Researcher: The target is a DUF1540 domain-containing protein from Clostridium: MTTLRCGVTDCNHNKQNCCCNIEITVGGQEAEIPSDTRCKNFDYKYEALSSDIRDINPNLYINCCVDKCIYNKAQMCTAKEIEVGNNLKSYESDTQCNTFVER

The starting binder is a nanobody, numbered sequentially along its chain: QVQLQESGGGLVQAGGSLRLSCAASGNSFSYYDMGWYRQAPGKEREFVAAISSLSGTEYADSVKGRFTISRDNAKNTVYLQMNSLKPEDTAVYYCASGGRKYWGQGTQVTVSS

Modeller: All the structures and binding effects here are computed, and none is measured.

Researcher: Does the binder bind better with isoleucine in place of its Gly98?

Modeller: No, it is predicted to bind far worse, with no reliable bound arrangement. This CDR3 glycine just grazes the target's Thr9, Asp10 and Asn86, and a branched side chain probably finds no room there. The starting design remains our reference for comparison.

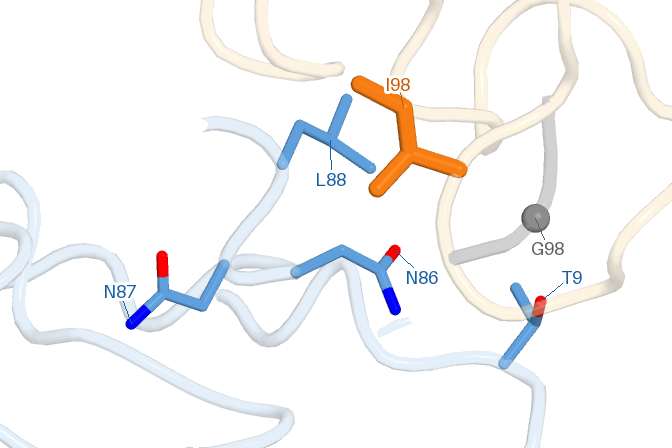
Isoleucine in place of Gly98, overlaid on the reference pose near target Thr9, Asn86 and Leu88, with the old residue gray, the new one orange and target residues blue. These views use one predicted model apiece and draw its polar contacts as dashes; only those that persist from model to model count as bonds in the text.

Researcher: Should I worry that arginine in place of both Tyr31 and Lys101 might wreck binding?

Modeller: No, the pair should enhance it. In CDR1, Arg31 keeps the tyrosine's backbone hydrogen bond and packing with target Asn17, though not its contact with Gln16. In CDR3, Lys101 only brushes target Tyr44, whereas Arg101 lies against it, hydrogen-bonds to it and forms a salt bridge with target Asp10. Arginine's broad, charged tip suits such acidic and aromatic neighbours, but this step cannot divide the credit. Both substitutions enter the reference.

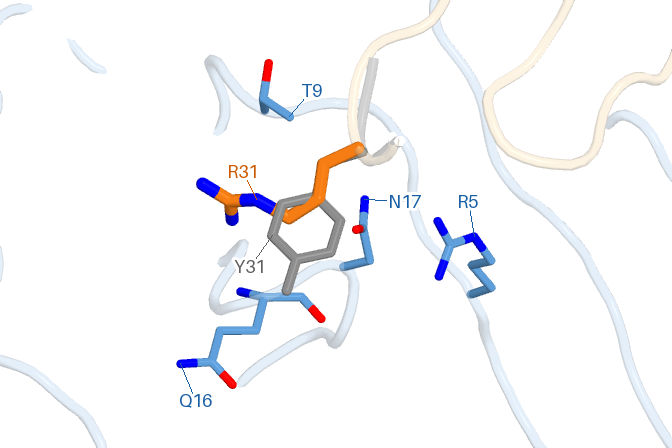
Arginine in place of Tyr31, with target Arg5, Thr9, Gln16 and Asn17.

Researcher: Would I regret ordering tyrosine in place of Arg101?

Modeller: Probably, since predicted binding gets worse. The tyrosine still rests against target Asp10, but the salt bridge goes, along with the packing and hydrogen bond to target Tyr44. A neutral ring seems a poor replacement for those polar interactions, so Arg101 stays.

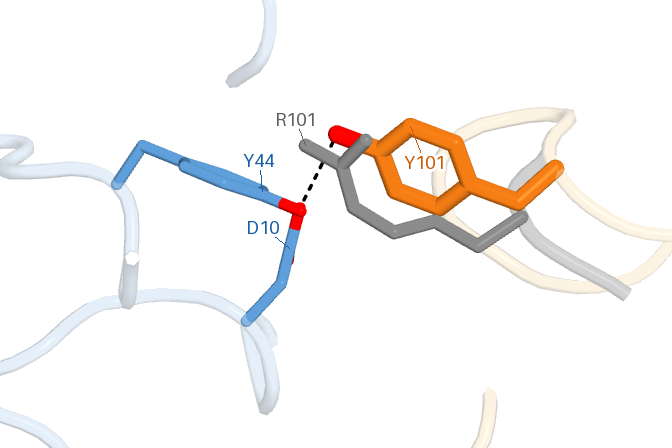
Tyrosine in place of Arg101, with target Asp10 and Tyr44.

Researcher: Say what glycine in place of Glu58, together with tyrosine in place of Arg101, does to the interaction.

Modeller: It loosens the modelled interaction greatly, leaving no dependable pose. In the reference, Glu58 of CDR2 hydrogen-bonds to target Gln96 and lies against target Lys89. Tyr101 alone costs less, so removing the glutamate appears to add damage, through lost contacts or a more flexible backbone.

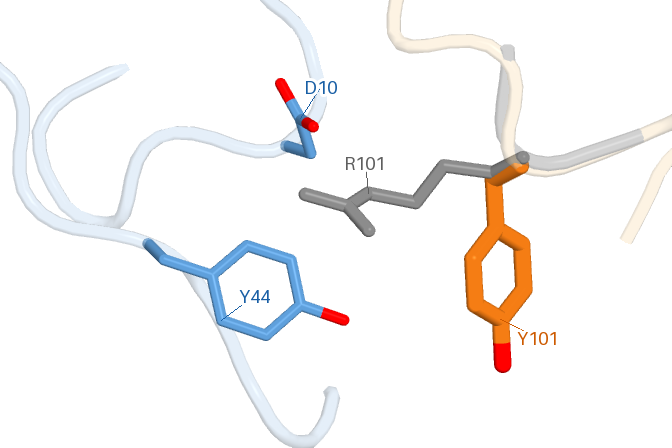
Tyrosine in place of Arg101, overlaid on the reference pose beside target Asp10 and Tyr44.

Researcher: Is binding better with threonine in place of Tyr32 and glycine in place of Ser53?

Modeller: No, it is predicted to be far worse. Tyr32 in CDR1 leans on target Thr9, and Ser53 in CDR2 hydrogen-bonds to target Arg5. Neither smaller replacement keeps a lasting contact. Both loops lose a foothold at once, so I cannot say which matters more.

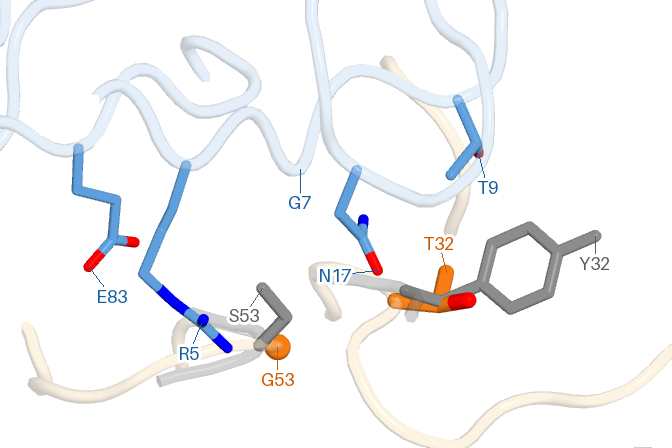
Threonine in place of Tyr32 and glycine in place of Ser53, with target Arg5, Gly7, Thr9, Asn17 and Glu83.

Researcher: Could tyrosine in place of Gly56 spoil binding?

Modeller: It is expected to improve it. This CDR2 glycine makes no lasting contact, while the tyrosine reaches the target's Pro34, in a helix, and Asn98, in a loop. Aromatic rings sit well against proline, and the added contact surface plausibly explains the gain. The binder's Leu54 also gains a backbone hydrogen bond to target Glu83, while Glu58 stops packing against target Lys89. Tyr56 joins the reference.

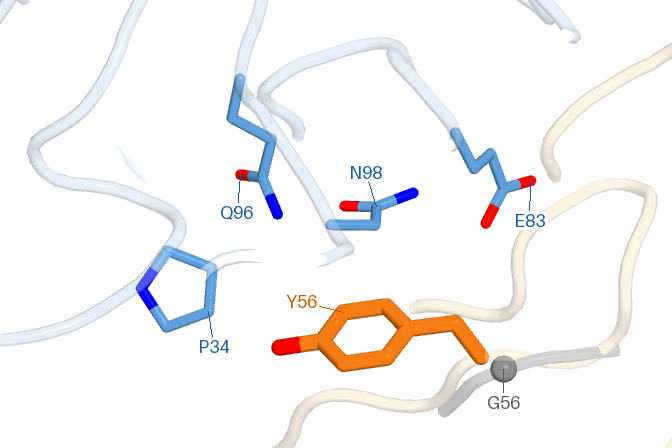
Tyrosine in place of Gly56, with target Pro34, Glu83, Gln96 and Asn98.

Researcher: Is alanine in place of Asp33 something I'd regret?

Modeller: Probably, as computed binding falls sharply. Asp33 in CDR1 sits near the like charge of target Glu83, but it also nestles against target Asn86 and hydrogen-bonds to its backbone and side chain. Alanine merely skims Asn86 and Leu88. The binder also loses the hydrogen bonds from Arg31 to target Asn17 and from Ser53 to target Arg5, plus Tyr32's contact with target Thr9. The aspartate seems to be an anchor worth any repulsion it brings.

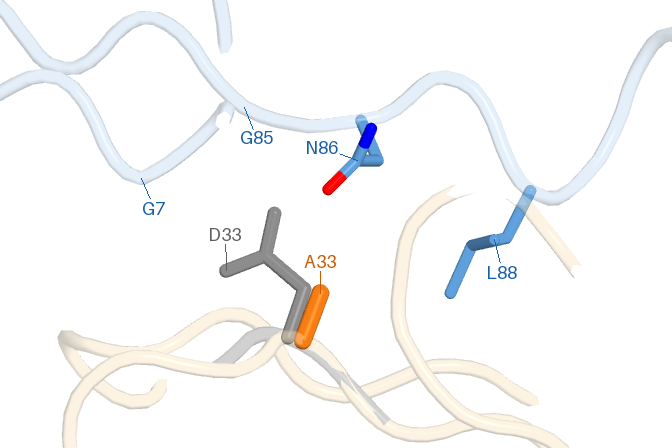
Alanine in place of Asp33, with target Gly7, Gly85, Asn86 and Leu88.

Researcher: What does serine in place of Tyr32 do to the interaction?

Modeller: Nothing notable, and the predicted interaction holds. Serine hardly reaches target Thr9, while the binder's Asp33 picks up contact with target Gly7. The ring looks dispensable, which hints that Gly53 contributed to the earlier paired loss, although serine is not threonine. With no gain, the reference keeps Tyr32.

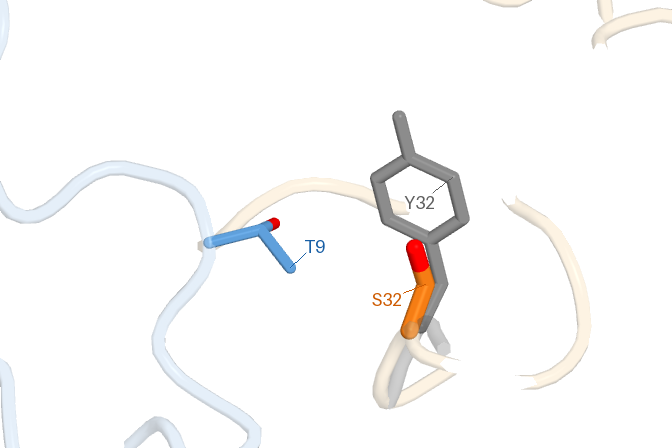
Serine in place of Tyr32, with target Thr9.

Researcher: Does the binder do better with arginine in place of Gly98?

Modeller: No, far worse in the prediction, and no trustworthy complex emerges. The glycine's light contact with target Asp10 might suggest a salt bridge, yet arginine fares like isoleucine. Such different side chains giving the same result points to limited space or a backbone shape that needs glycine.

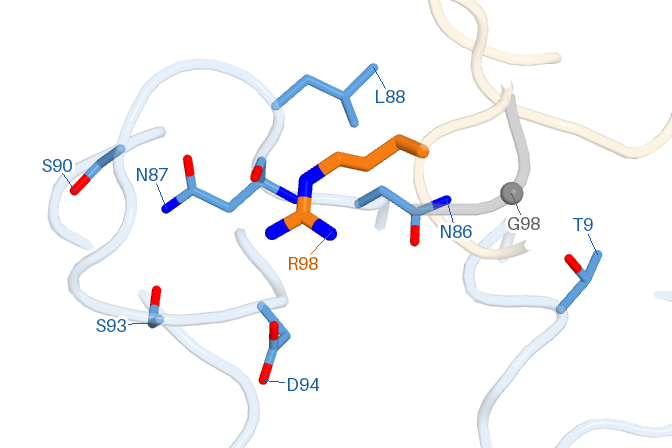
Arginine in place of Gly98, overlaid on the reference pose among target Thr9, Asn86, Leu88, Ser90 and Asp94.

Researcher: I'm worried lysine in place of Ser53 might hurt binding. Should I be?

Modeller: Yes, binding is predicted to worsen. The serine's hydrogen bond to target Arg5 gives way to packing against target Asn17. That contact apparently does not compensate, perhaps because lysine brings a positive charge near the arginine. Ser53 stays.

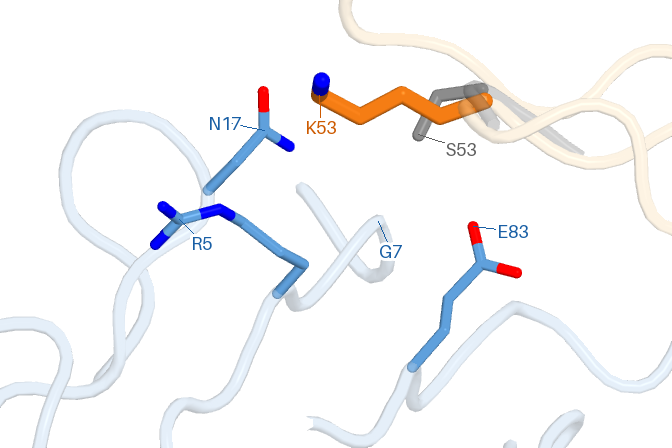
Lysine in place of Ser53, with target Arg5, Gly7, Asn17 and Glu83.

Researcher: Would I regret asparagine in place of both Gly35 and Tyr56?

Modeller: Probably, because predicted binding is much weaker and the pose becomes uncertain. Gly35, at the end of CDR1, lightly meets target Leu88, where a polar side chain may be crowded. The variant also gives up the ring lying against target Pro34 and Asn98. Either substitution could be responsible.

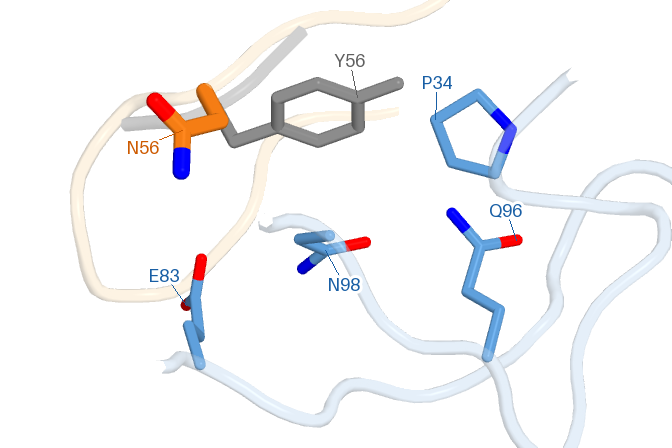
Asparagine in place of Tyr56, overlaid on the reference pose near target Pro34, Glu83, Gln96 and Asn98.

Researcher: Tell me what tyrosine in place of Asp33 and leucine in place of Gly98 do together.

Modeller: They loosen the computed interaction severely, with no convincing placement on the target. The pair removes the aspartate that hydrogen-bonds to target Asn86 and adds bulk at two positions beside that residue. Each position is sensitive by itself, so neither takes the blame alone.

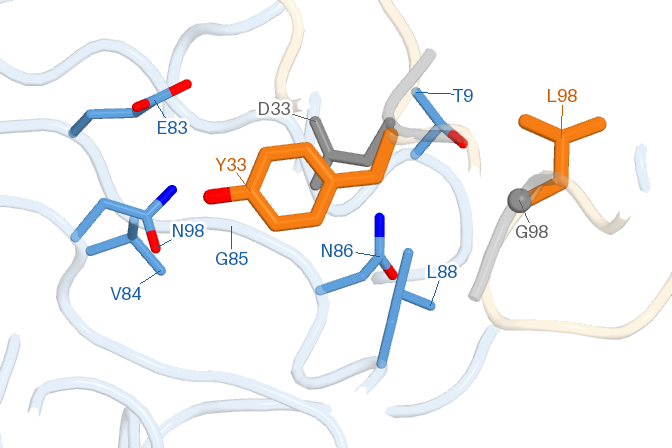
Tyrosine in place of Asp33 and leucine in place of Gly98, overlaid on the reference pose near target Thr9, Glu83, Asn86 and Leu88.

Researcher: Is binding better with arginine in place of Tyr32?

Modeller: No, it is modelled as about the same. Arginine trades packing against target Thr9 for a hydrogen bond to it, and the binder's Asp33 again meets target Gly7. Position 32 seems tolerant of quite different chemistry, and the reference is unchanged.

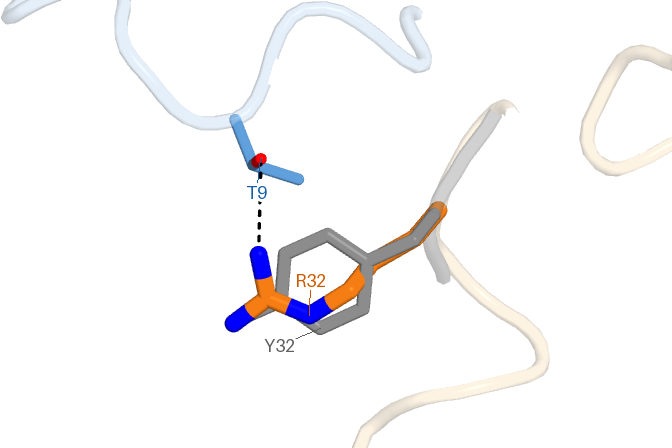
Arginine in place of Tyr32, with target Thr9.

Researcher: Should I worry about lysine in place of Gly99 with glutamate in place of Arg101?

Modeller: Yes, binding is predicted to worsen greatly. Gly99 in CDR3 only skims target Asn86 and Leu88, and Lys99 forms a salt bridge with target Asp10. However, Arg101 in the current reference hydrogen-bonds to target Tyr44 and the backbone of Lys45, while Glu101 holds nothing steadily. The binder shifts, gaining contacts with target Leu88 and Gly7 but losing those from CDR1 to target Asn17 and Thr9. The new salt bridge does not rescue the pair.

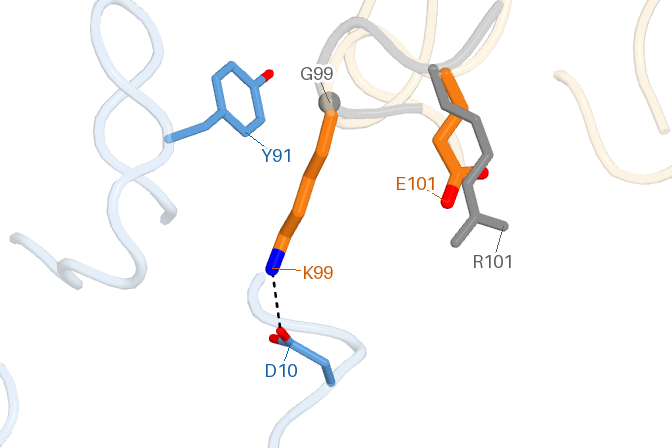
Lysine in place of Gly99 and glutamate in place of Arg101, with the earlier binder overlaid on the new pose near target Asp10 and Tyr91.

Researcher: Would I regret ordering leucine in place of Asp33 with alanine in place of Gly98?

Modeller: Probably, as expected binding drops steeply and no pose is credible. Leucine is close to aspartate in shape but cannot hydrogen-bond to target Asn86 through its side chain. Alanine adds just a methyl group, and this pairing cannot tell us whether position 98 would tolerate that alone.

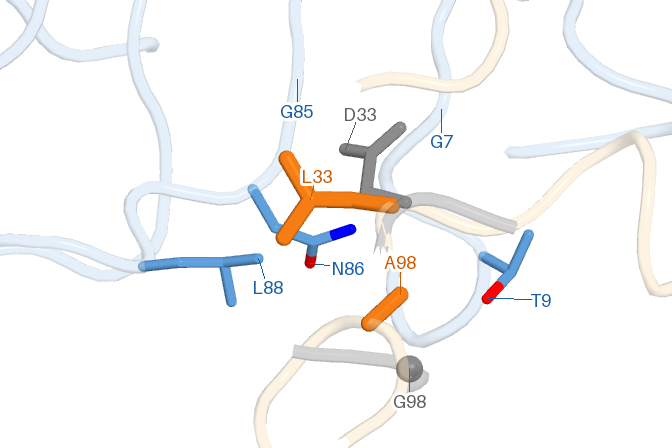
Leucine in place of Asp33 and alanine in place of Gly98, overlaid on the reference pose near target Gly7, Thr9, Asn86 and Leu88.

Researcher: Say what asparagine in place of Ala50 and glutamine in place of Tyr56 do to the interaction.

Modeller: They loosen it greatly in the prediction, which settles on no firm arrangement. Ala50 in CDR2 offers target Leu88 a small nonpolar surface, which a larger amide probably suits poorly. Tyr56's ring against target Pro34 and Asn98 goes too, so the effects cannot be separated.

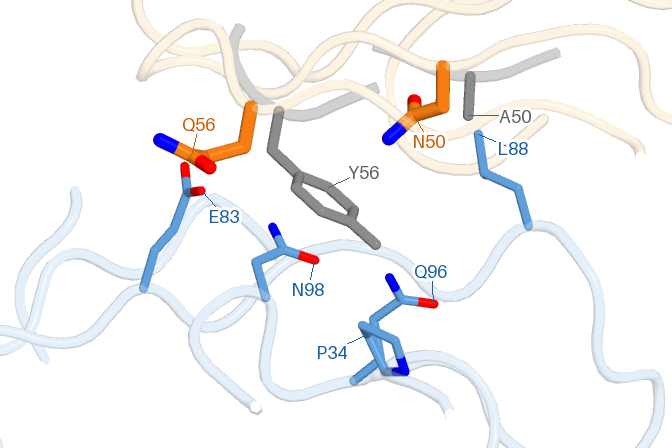
Asparagine in place of Ala50 and glutamine in place of Tyr56, with target Pro34, Glu83, Leu88, Gln96 and Asn98.

Researcher: Does the binder bind better with proline in place of Gly35?

Modeller: No, predicted binding is far worse, without a well-defined complex. The glycine's faint contact with target Leu88 hardly explains that. Proline may distort the binder's strand or crowd the leucine, and crowding would also fit the Asn35 variant.

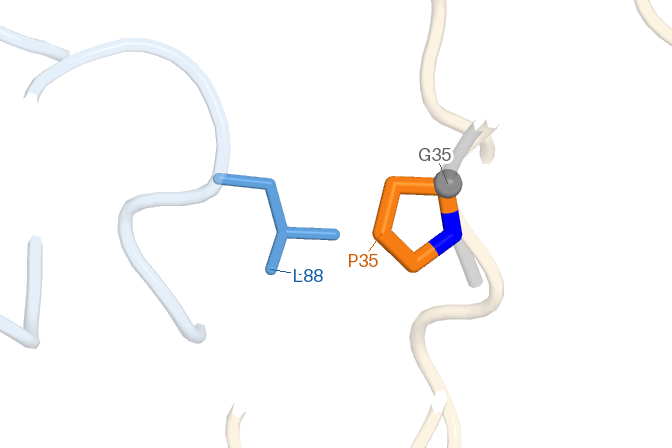
Proline in place of Gly35, overlaid on the reference pose beside target Leu88.

Researcher: Might tyrosine in place of Ser53 wreck binding?

Modeller: No, it should enhance it. The hydrogen bond to target Arg5 goes, but the ring lies across target Cys6, Gly7 and Asn17. The binder's Asp33 also gains contact with target Gly7, while Leu54 loses its backbone hydrogen bond to target Glu83 and Arg100 its packing against target Leu88. A broad, neutral ring seems to repay the serine's lost bond in a way that lysine does not. Tyr53 enters the reference.

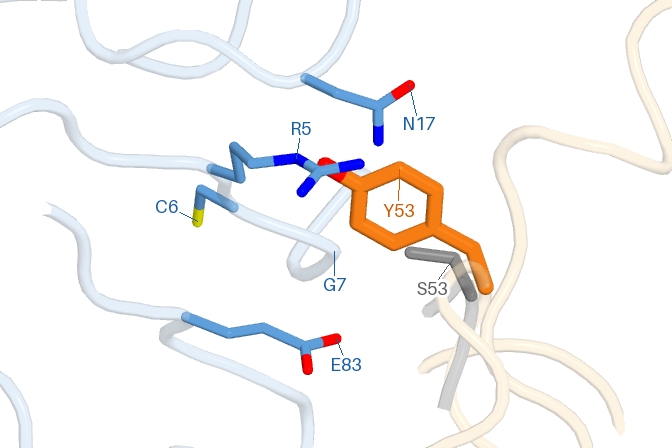
Tyrosine in place of Ser53, with target Arg5, Cys6, Gly7, Asn17 and Glu83.

Researcher: Would I regret isoleucine in place of Leu54 with arginine in place of Gly99?

Modeller: Probably, since computed binding is far worse. Ile54 meets target Arg5 and Glu83 just as leucine does, and Arg99 turns a glancing contact with target Asp10 into a salt bridge. The binder's Asp33 gains a hydrogen bond to target Asn86 and loses contact with Gly7. These contacts don't explain the drop. Both variants replacing Gly99 fare badly, so its flexibility may matter, but each carries another substitution.

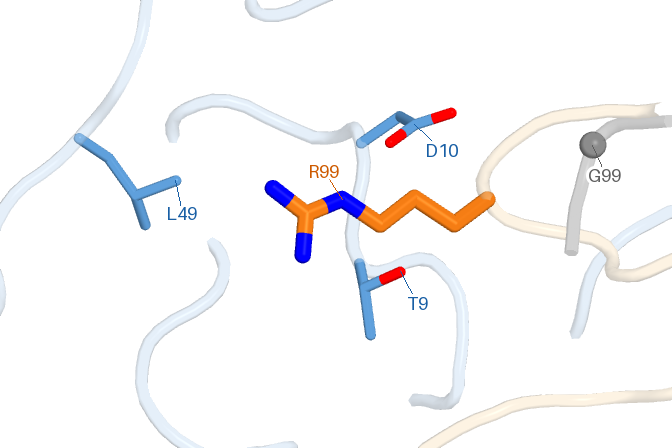
Arginine in place of Gly99, with the earlier binder overlaid on the new pose near target Thr9, Asp10 and Leu49.

Researcher: Which design comes out best overall?

Modeller: The one carrying Arg31, Tyr53, Tyr56 and Arg101, which has a confidently modelled interface and is predicted to bind far better than the start: QVQLQESGGGLVQAGGSLRLSCAASGNSFSRYDMGWYRQAPGKEREFVAAISYLSYTEYADSVKGRFTISRDNAKNTVYLQMNSLKPEDTAVYYCASGGRRYWGQGTQVTVSS

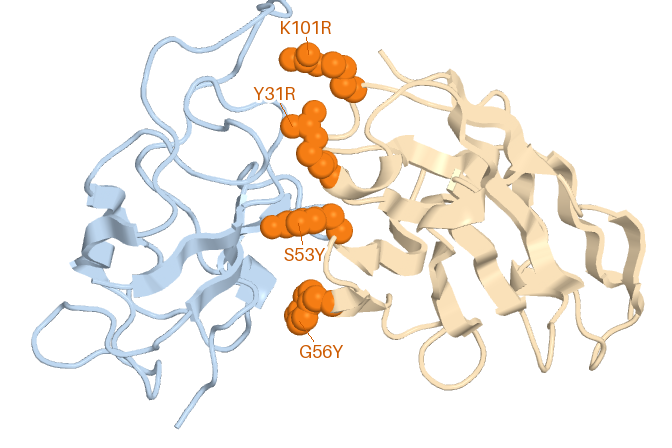
The final complex, with the target pale blue, the binder pale orange and side chains that differ from the start as orange spheres.

Researcher: What does this target want from a binder?

Modeller: The predictions favor a polar anchor with aromatic contacts nearby. On the binder, Asp33 hydrogen-bonds to target Asn86, Tyr53 covers target Cys6, Gly7 and Asn17, and Tyr56 reaches target Asn98. Arginine is favored at 101, where its final hydrogen bonds go to target Tyr44 and the Lys45 backbone. Arg31 holds target Asn17, though its own benefit is untested, and position 32 is fairly permissive.

The binder's Tyr37, Phe47 and Ala50 surround target Leu88, and Arg100 bonds to that loop's backbone. Leu54 lies against target Arg5 and Glu83, while Ser52 and Glu58 hydrogen-bond to target Glu83 and Gln96 respectively. These contacts look worth preserving, though none is tested alone.

The predictions argue against bulk at binder position 98, proline at 35, lysine at 53 and removing Asp33 or Arg101. More tentatively, they disfavor replacing Gly99, even for a salt bridge to target Asp10.